# Shaping a minibinder for the BTB domain of zinc finger protein 131

The target is the BTB domain of human zinc finger protein 131: TDITLIVDGHHFKAHKAVLAACSKFFYKFFQEFTQEPLVEIEGVSKMAFRHLIEFTYTAKLMIQG

The starting binder has 83 residues in three helices: SSRLERLRELVEAMQEILDEFEESLEENPEIYEAIKEIIEDFREVLEEAEEALEEGDEETAIRIFMEEVMEKVGELLEALIRN

Predicted structure:
Amino acid sequence: TDITLIVDGHHFKAHKAVLAACSKFFYKFFQEFTQEPLVEIEGVSKMAFRHLIEFTYTAKLMIQG
Amino acid sequence: SSRLERLRELVEAMQEILDEFEESLEENPEIYEAIKEIIEDFREVLEEAEEALEEGDEETAIRIFMEEVMEKVGELLEALIRN
């Protein structure tokens, strides 16, 4: 993992490549802020966000498999 | 097929995730209004994937996941950061 996301006061470790693959925003964000270690997200529960991230990884593995 | 069943499970899982997001955002109506259309569009994409899966059209379902579902995930994440 090479980035930490802060959601509802909790830290989630993730991979920039996975996020960039699903989001033009993250692709551009990481180009502009290549050394930014933390991104904070508000207004959503830790559980909802965790499940979304886990879905992204699971879908990638299943499709690539 | 096992792959078709796994894709169906992913569609169901995402529907549940969207439900969790809507519940999580009930206390934040301004944020919900900002992403409401994205959630609605996401559910439409998931319905298209589900329909392809019901017809056994695995190739179409995979294309929808690769091109549309993953794009909606990114849009949702972007909207959450921008609020």
């Amino acid at each position: 993992t090479d980035i930490t996301l802060i959601v509802d006061g909790h830290h989630f470790k993730a991979h920039k490549a996975v996020l960039a693959a699903c989001s033009k925003f993250f692709y551009k964000f990481f180009q502009e802020f290549t050394q930014e270690p933390l991104v904070e997200i508000e207004g959503v529960s830790k559980m909802a966000f965790r499940h979304l991230i886990e879905f992204t990884y699971t879908a990638k593995l299943m499709i690539q498999g | 097929s096992s792959r078709l069943e796994r894709l169906r499970e992913l569609v169901e899982a995402m529907q549940e995730i969207l439900d969790e997001f809507e519940e999580s955002l009930e206390e934040n109506p301004e944020i919900y209004e900002a992403i409401k259309e994205i959630i609605e569009d996401f559910r439409e994409v998931l319905e298209e994937a589900e329909e392809a899966l019901e017809e056994g059209d695995e190739e179409t379902a995979i294309r929808i996941f690769m091109e549309e579902v993953m794009e909606k995930v990114g849009e949702l994440l972007e909207a959450l950061i921008r609020n």

The site is a mostly helical target surface, rich in aromatic and aliphatic side chains and bordered by a strand and loop running from Val39 to Ser45. The starting binder has no reliable placement there. All structures are computer models, and all binding effects are predicted from them rather than measured.

Each mutant is built on the best design so far and compared with it. Swaps are always in the binder.

## 1. F21R, V69Y

The predicted consequence of F21R and V69Y is a loss of binding. Helix 1 trades an aromatic ring for a positive charge, and helix 3 gains a bulky tyrosine. Neither design docks reliably, so contacts cannot explain the loss.

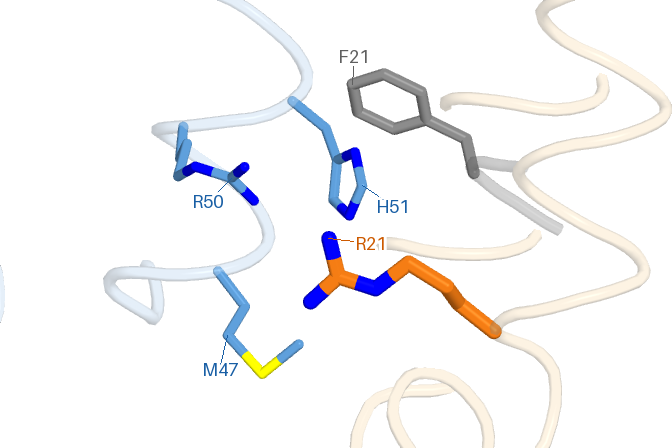
F21R near target Met47, Arg50 and His51, with the old binder laid onto the new pose, the old side chain gray, the new one orange and target residues blue. Here and below, any dashes link polar atoms that lie close in one sampled model; some don't hold up in repeat predictions, and the text doesn't count them.

## 2. R6I, F65L, M70L

The R6I, F65L, M70L mutant is predicted to bind less tightly. Branched aliphatic side chains replace a charge in helix 1 and a ring and a flexible methionine in helix 3. Its placement remains uncertain.

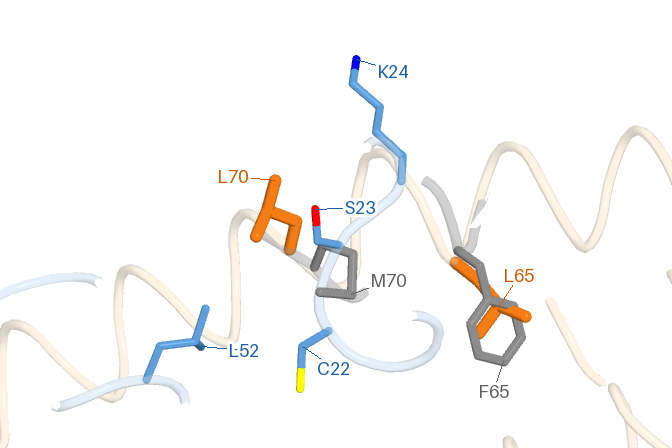
M70L and F65L near target Cys22, Ser23, Lys24 and Leu52, with the old binder laid onto the new pose.

## 3. R6A, E20L, E78A

R6A, E20L and E78A do essentially nothing to predicted binding. Removing three charges from helices 1 and 3 is not enough to settle the binder on the target.

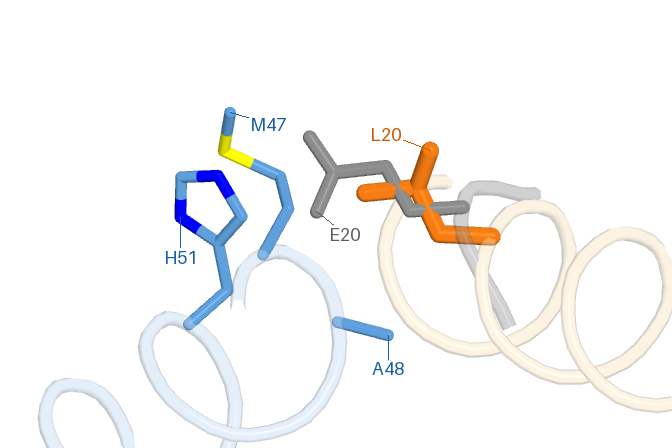
E20L beside target Met47, Ala48 and His51.

## 4. I17M, E20Y

With I17M and E20Y, the modelled interaction loses strength. Helix 1 receives a flexible side chain and an aromatic one, but there are no dependable contacts to interpret.

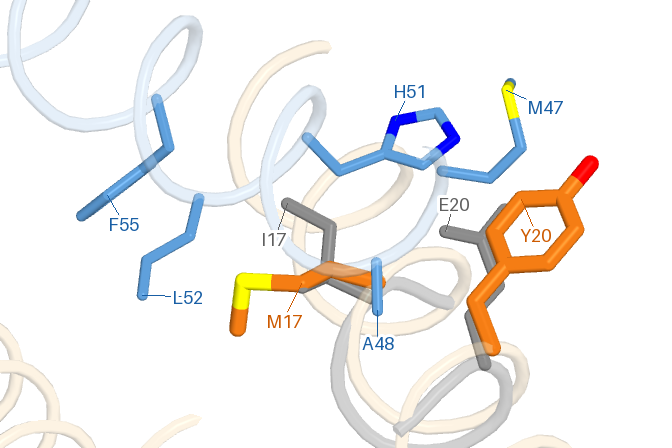
I17M and E20Y beside target Met47, Ala48, His51, Leu52 and Phe55.

## 5. E20N, L80I

E20N and L80I hurt predicted binding. One neutralizes an acid in helix 1, and the other moves a side-chain branch closer to the backbone of helix 3. The pose is still unresolved.

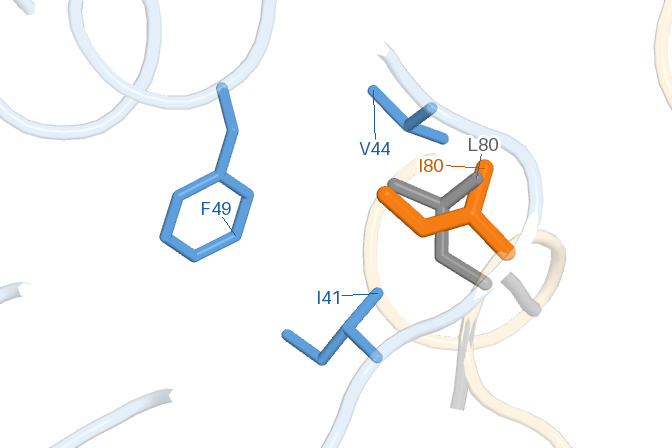
L80I beside target Ile41, Val44 and Phe49.

## 6. I17V, G74L, N83Y

For I17V, G74L and N83Y, the computed change in binding is a decrease. They trim helix 1 and add bulk to helix 3 and the tail. Without a stable placement, the cause is unclear, and the starting binder remains the best design so far.

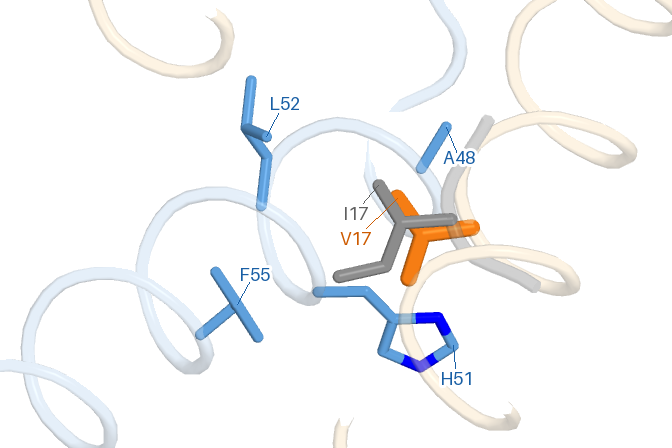
I17V beside target Ala48, His51, Leu52 and Phe55.

## 7. R6W, M14I

R6W and M14I bring a predicted loss. Helix 1 gains a large indole ring and a stiffer aliphatic side chain, yet no trustworthy interface emerges.

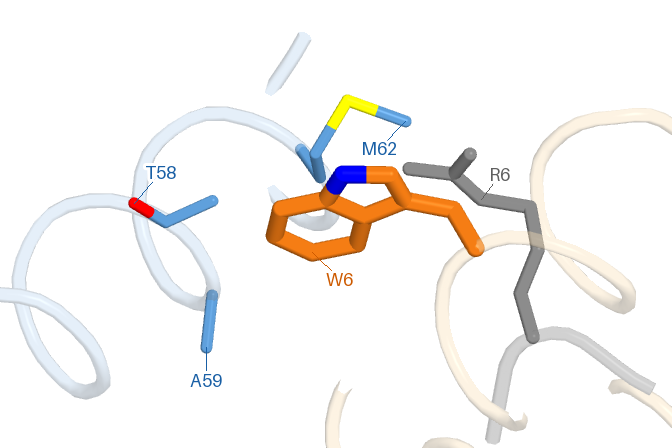
R6W beside target Thr58, Ala59 and Met62.

## 8. L10K, I62M, E71P

The L10K, I62M, E71P mutant is predicted to bind more tightly and becomes the best design so far. A credible pose now appears. In helix 1, Lys10 lies against target Phe55, Thr58 and Met62 and hydrogen-bonds to Thr58. Lysine plausibly suits this spot because its carbon chain can pack while its tip stays polar.

In helix 3, binder Met62 only grazes target Ile63, and Pro71 grazes target Cys22. Proline could also reshape the helix, so Lys10 cannot take sole credit.

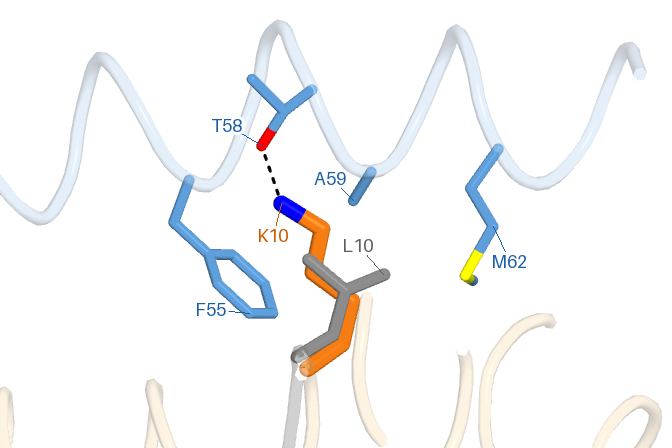
L10K beside target Phe55, Thr58, Ala59 and Met62.

## 9. N28E, L77E, E78L

N28E, L77E and E78L sharply reduce predicted binding. The defined pose disappears. Previously, loop residue Asn28 rested on target Gly43, while in helix 3 Glu78 met target Phe25 and Leu77 nestled among target Phe26, Phe49 and Leu52. Burying an acid in that oily patch is the likeliest problem, though it is not tested alone.

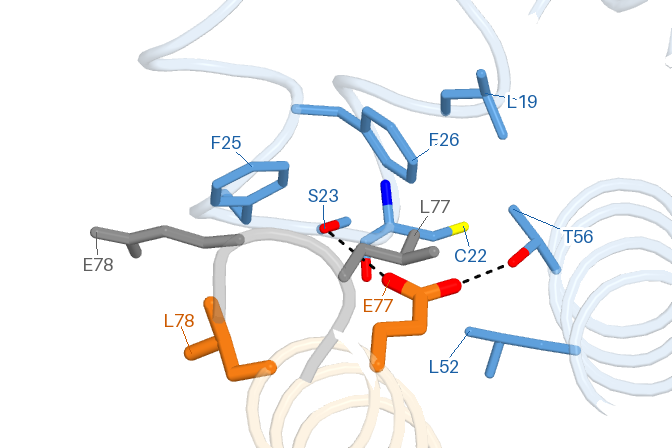
L77E and E78L near target Leu19, Cys22, Ser23, Phe25, Phe26, Leu52 and Thr56.

## 10. M14K, L25F, L80M

With M14K, L25F and L80M, the modelled interaction loses much of its strength. Docking becomes unreliable. In helix 1, Met14 had covered target Phe55 and Leu25 had brushed target Gly43 and Val44. In helix 3, Leu80 had fitted against target Val44 and Phe49. A charge replacing hydrophobic cover may be costly, but either change of shape could contribute.

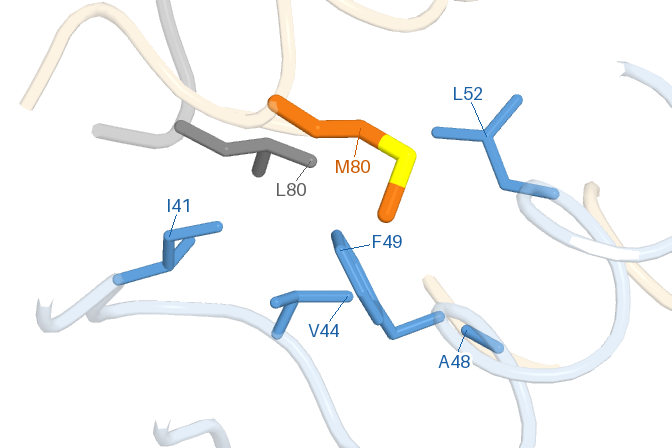
L80M beside target Ile41, Val44, Ala48, Phe49 and Leu52.

## 11. E20K, L76N

E20K and L76N hurt predicted binding. Glu20 had touched target Ala48 and hydrogen-bonded to target His51, while Leu76 in helix 3 had leaned on target Leu52. Reversing the charge and making the leucine polar could each disturb a suitable pairing, and the mutant has no clear pose.

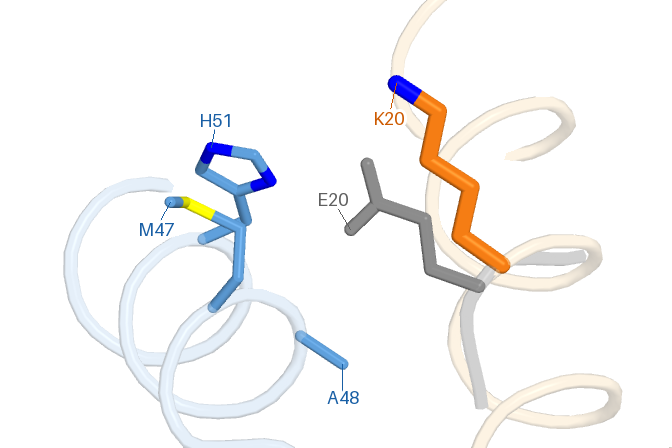
E20K near target Met47, Ala48 and His51, with the mutant laid onto the earlier design's pose.

## 12. L25V, V73A, L80S

Computed binding decreases with L25V, V73A and L80S. All three shrink side chains, and the placement becomes uncertain. Leu25 had made only light contact, but Val73 in helix 3 had met target Leu52 and Phe55, and Leu80 had met target Val44 and Phe49. The smaller replacements probably leave that hydrophobic surface poorly filled.

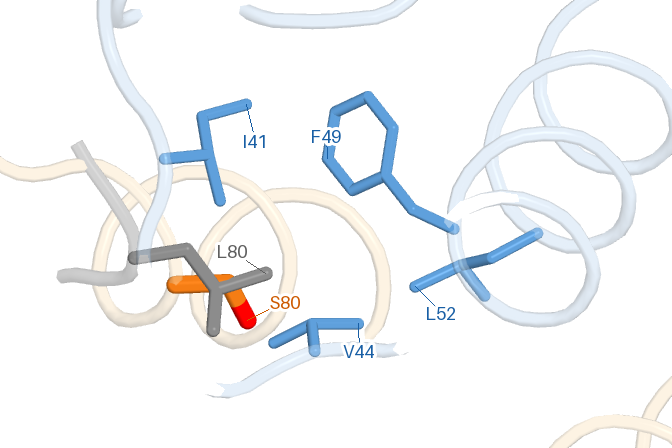
L80S beside target Ile41, Val44, Phe49 and Leu52.

## 13. I81V, R82K

I81V and R82K bring a large predicted gain, and both carry forward. In the tail, Ile81 had contacted target Phe26, Val39 and Ile41. Val81 keeps Phe26 and Ile41 but trades Val39 for Phe25. Arg82 had skimmed target Phe25, whereas Lys82 has no persistent partner.

Elsewhere, binder Ser24, Leu25 and Ile31 gain packing on the target's Glu42–Val44 loop, while contacts with target Ser45, Ala48 and Leu52 drop away. A smaller tail may let the binder reseat, although these shifts do not readily explain so large a gain.

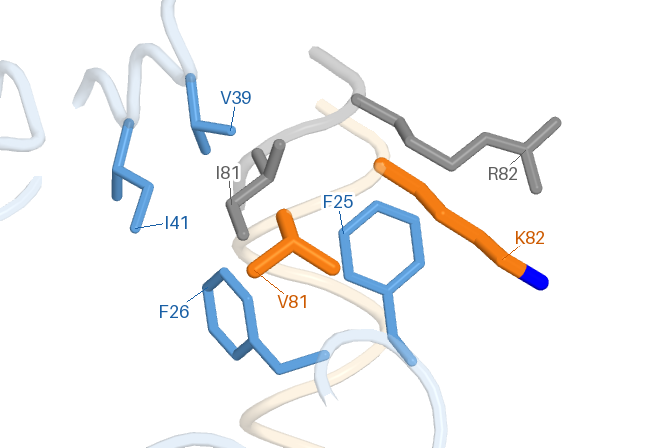
I81V beside target Phe25, Phe26, Val39 and Ile41.

## 14. K36F, F65L

The K36F, F65L mutant is expected to bind far less tightly. Position 36 in helix 2 has no lasting target contact before or after. Phe65 had spanned target Phe55, Ala59, Met62 and Ile63, but Leu65 scarcely reaches target Met62. Binder Arg6, Met70 and Leu77 also lose contacts, although Glu78 gains target Phe25. The missing ring is the probable cause.

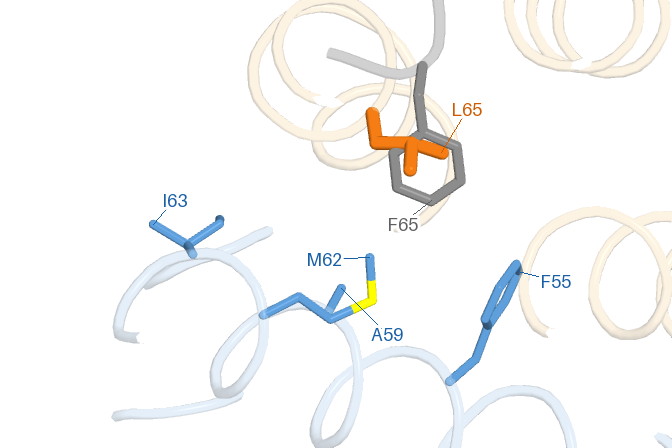
F65L beside target Phe55, Ala59, Met62 and Ile63.

## 15. F21Y, F65L

F21Y with F65L greatly reduces predicted binding. Leu65 only brushes target Met62 and Ile63. Phe21 had contacted target Val44, Ala48 and Leu52, but Tyr21 keeps only Ala48, perhaps because its hydroxyl fits poorly among nonpolar neighbours. Binder Ser24 also loses its hydrogen bond to the target Ser45 backbone.

Every mutant containing F65L fares worse, which suggests the ring matters, though the swap never appears alone.

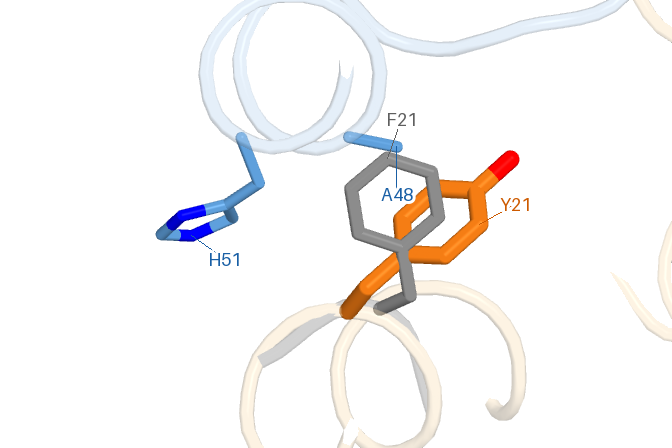
F21Y near target Ala48 and His51, with the old binder laid onto the new pose.

## 16. A13W, I31N, M70Y

With A13W, I31N and M70Y, the modelled interaction gains strength, and all three are kept. In helix 1, Ala13 had hardly reached target Phe55, whereas Trp13 covers both it and target Glu54. Loop residue Asn31 replaces isoleucine's packing on target Glu42 with a hydrogen bond to its backbone.

Met70 had contacted target Thr56, Ala59 and Lys60. Tyr70 gives up Thr56 but adds target Ala21, Cys22 and Ile63. Broader aromatic coverage may outweigh the loss of Lys10's hydrogen bond and Leu25's loop contacts, but no swap is isolated.

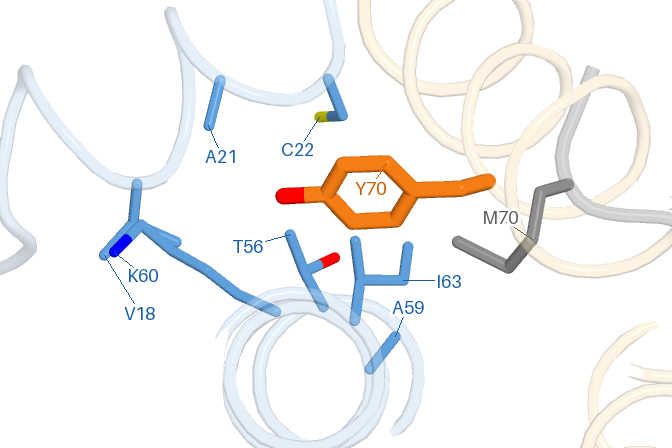
M70Y beside target Val18, Ala21, Cys22, Thr56, Ala59, Lys60 and Ile63.

## The resulting design

Mutant 16 is the best overall, with a well-defined modelled interface and far stronger predicted binding than the start. It carries L10K, A13W, I31N, I62M, M70Y, E71P, I81V and R82K.

Its sequence is: SSRLERLREKVEWMQEILDEFEESLEENPENYEAIKEIIEDFREVLEEAEEALEEGDEETAMRIFMEEVYPKVGELLEALVKN

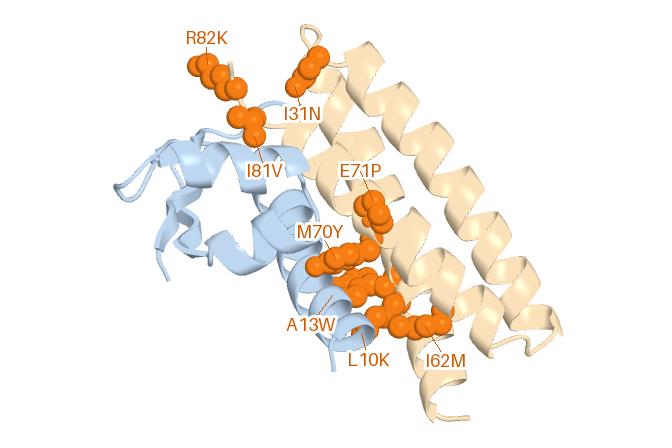
The final complex, with the target pale blue, the binder pale orange and side chains that differ from the start as orange spheres.

## What this target wants

The predictions favor broad hydrophobic coverage from helices 1 and 3. Binder Lys10, Trp13, Met14, Ile17, Phe65 and Val73 surround target Phe55. Aromatic rings suit binder positions 13, 21, 65 and 70, while aliphatic side chains at 76, 77, 80 and 81 cover the patch containing target Phe26, Val44, Phe49 and Leu52.

The rim favors polar partners. In the final model, binder Glu20 hydrogen-bonds to target His51, binder Ser24 and Asn31 bond to the target loop's backbone, and binder Lys82 forms a salt bridge with target Glu40.

Although every swap is tested in combination, the predictions argue against charges at binder positions 14 and 77, polar groups at 21, 76 and 80, and smaller side chains at 65 and 73.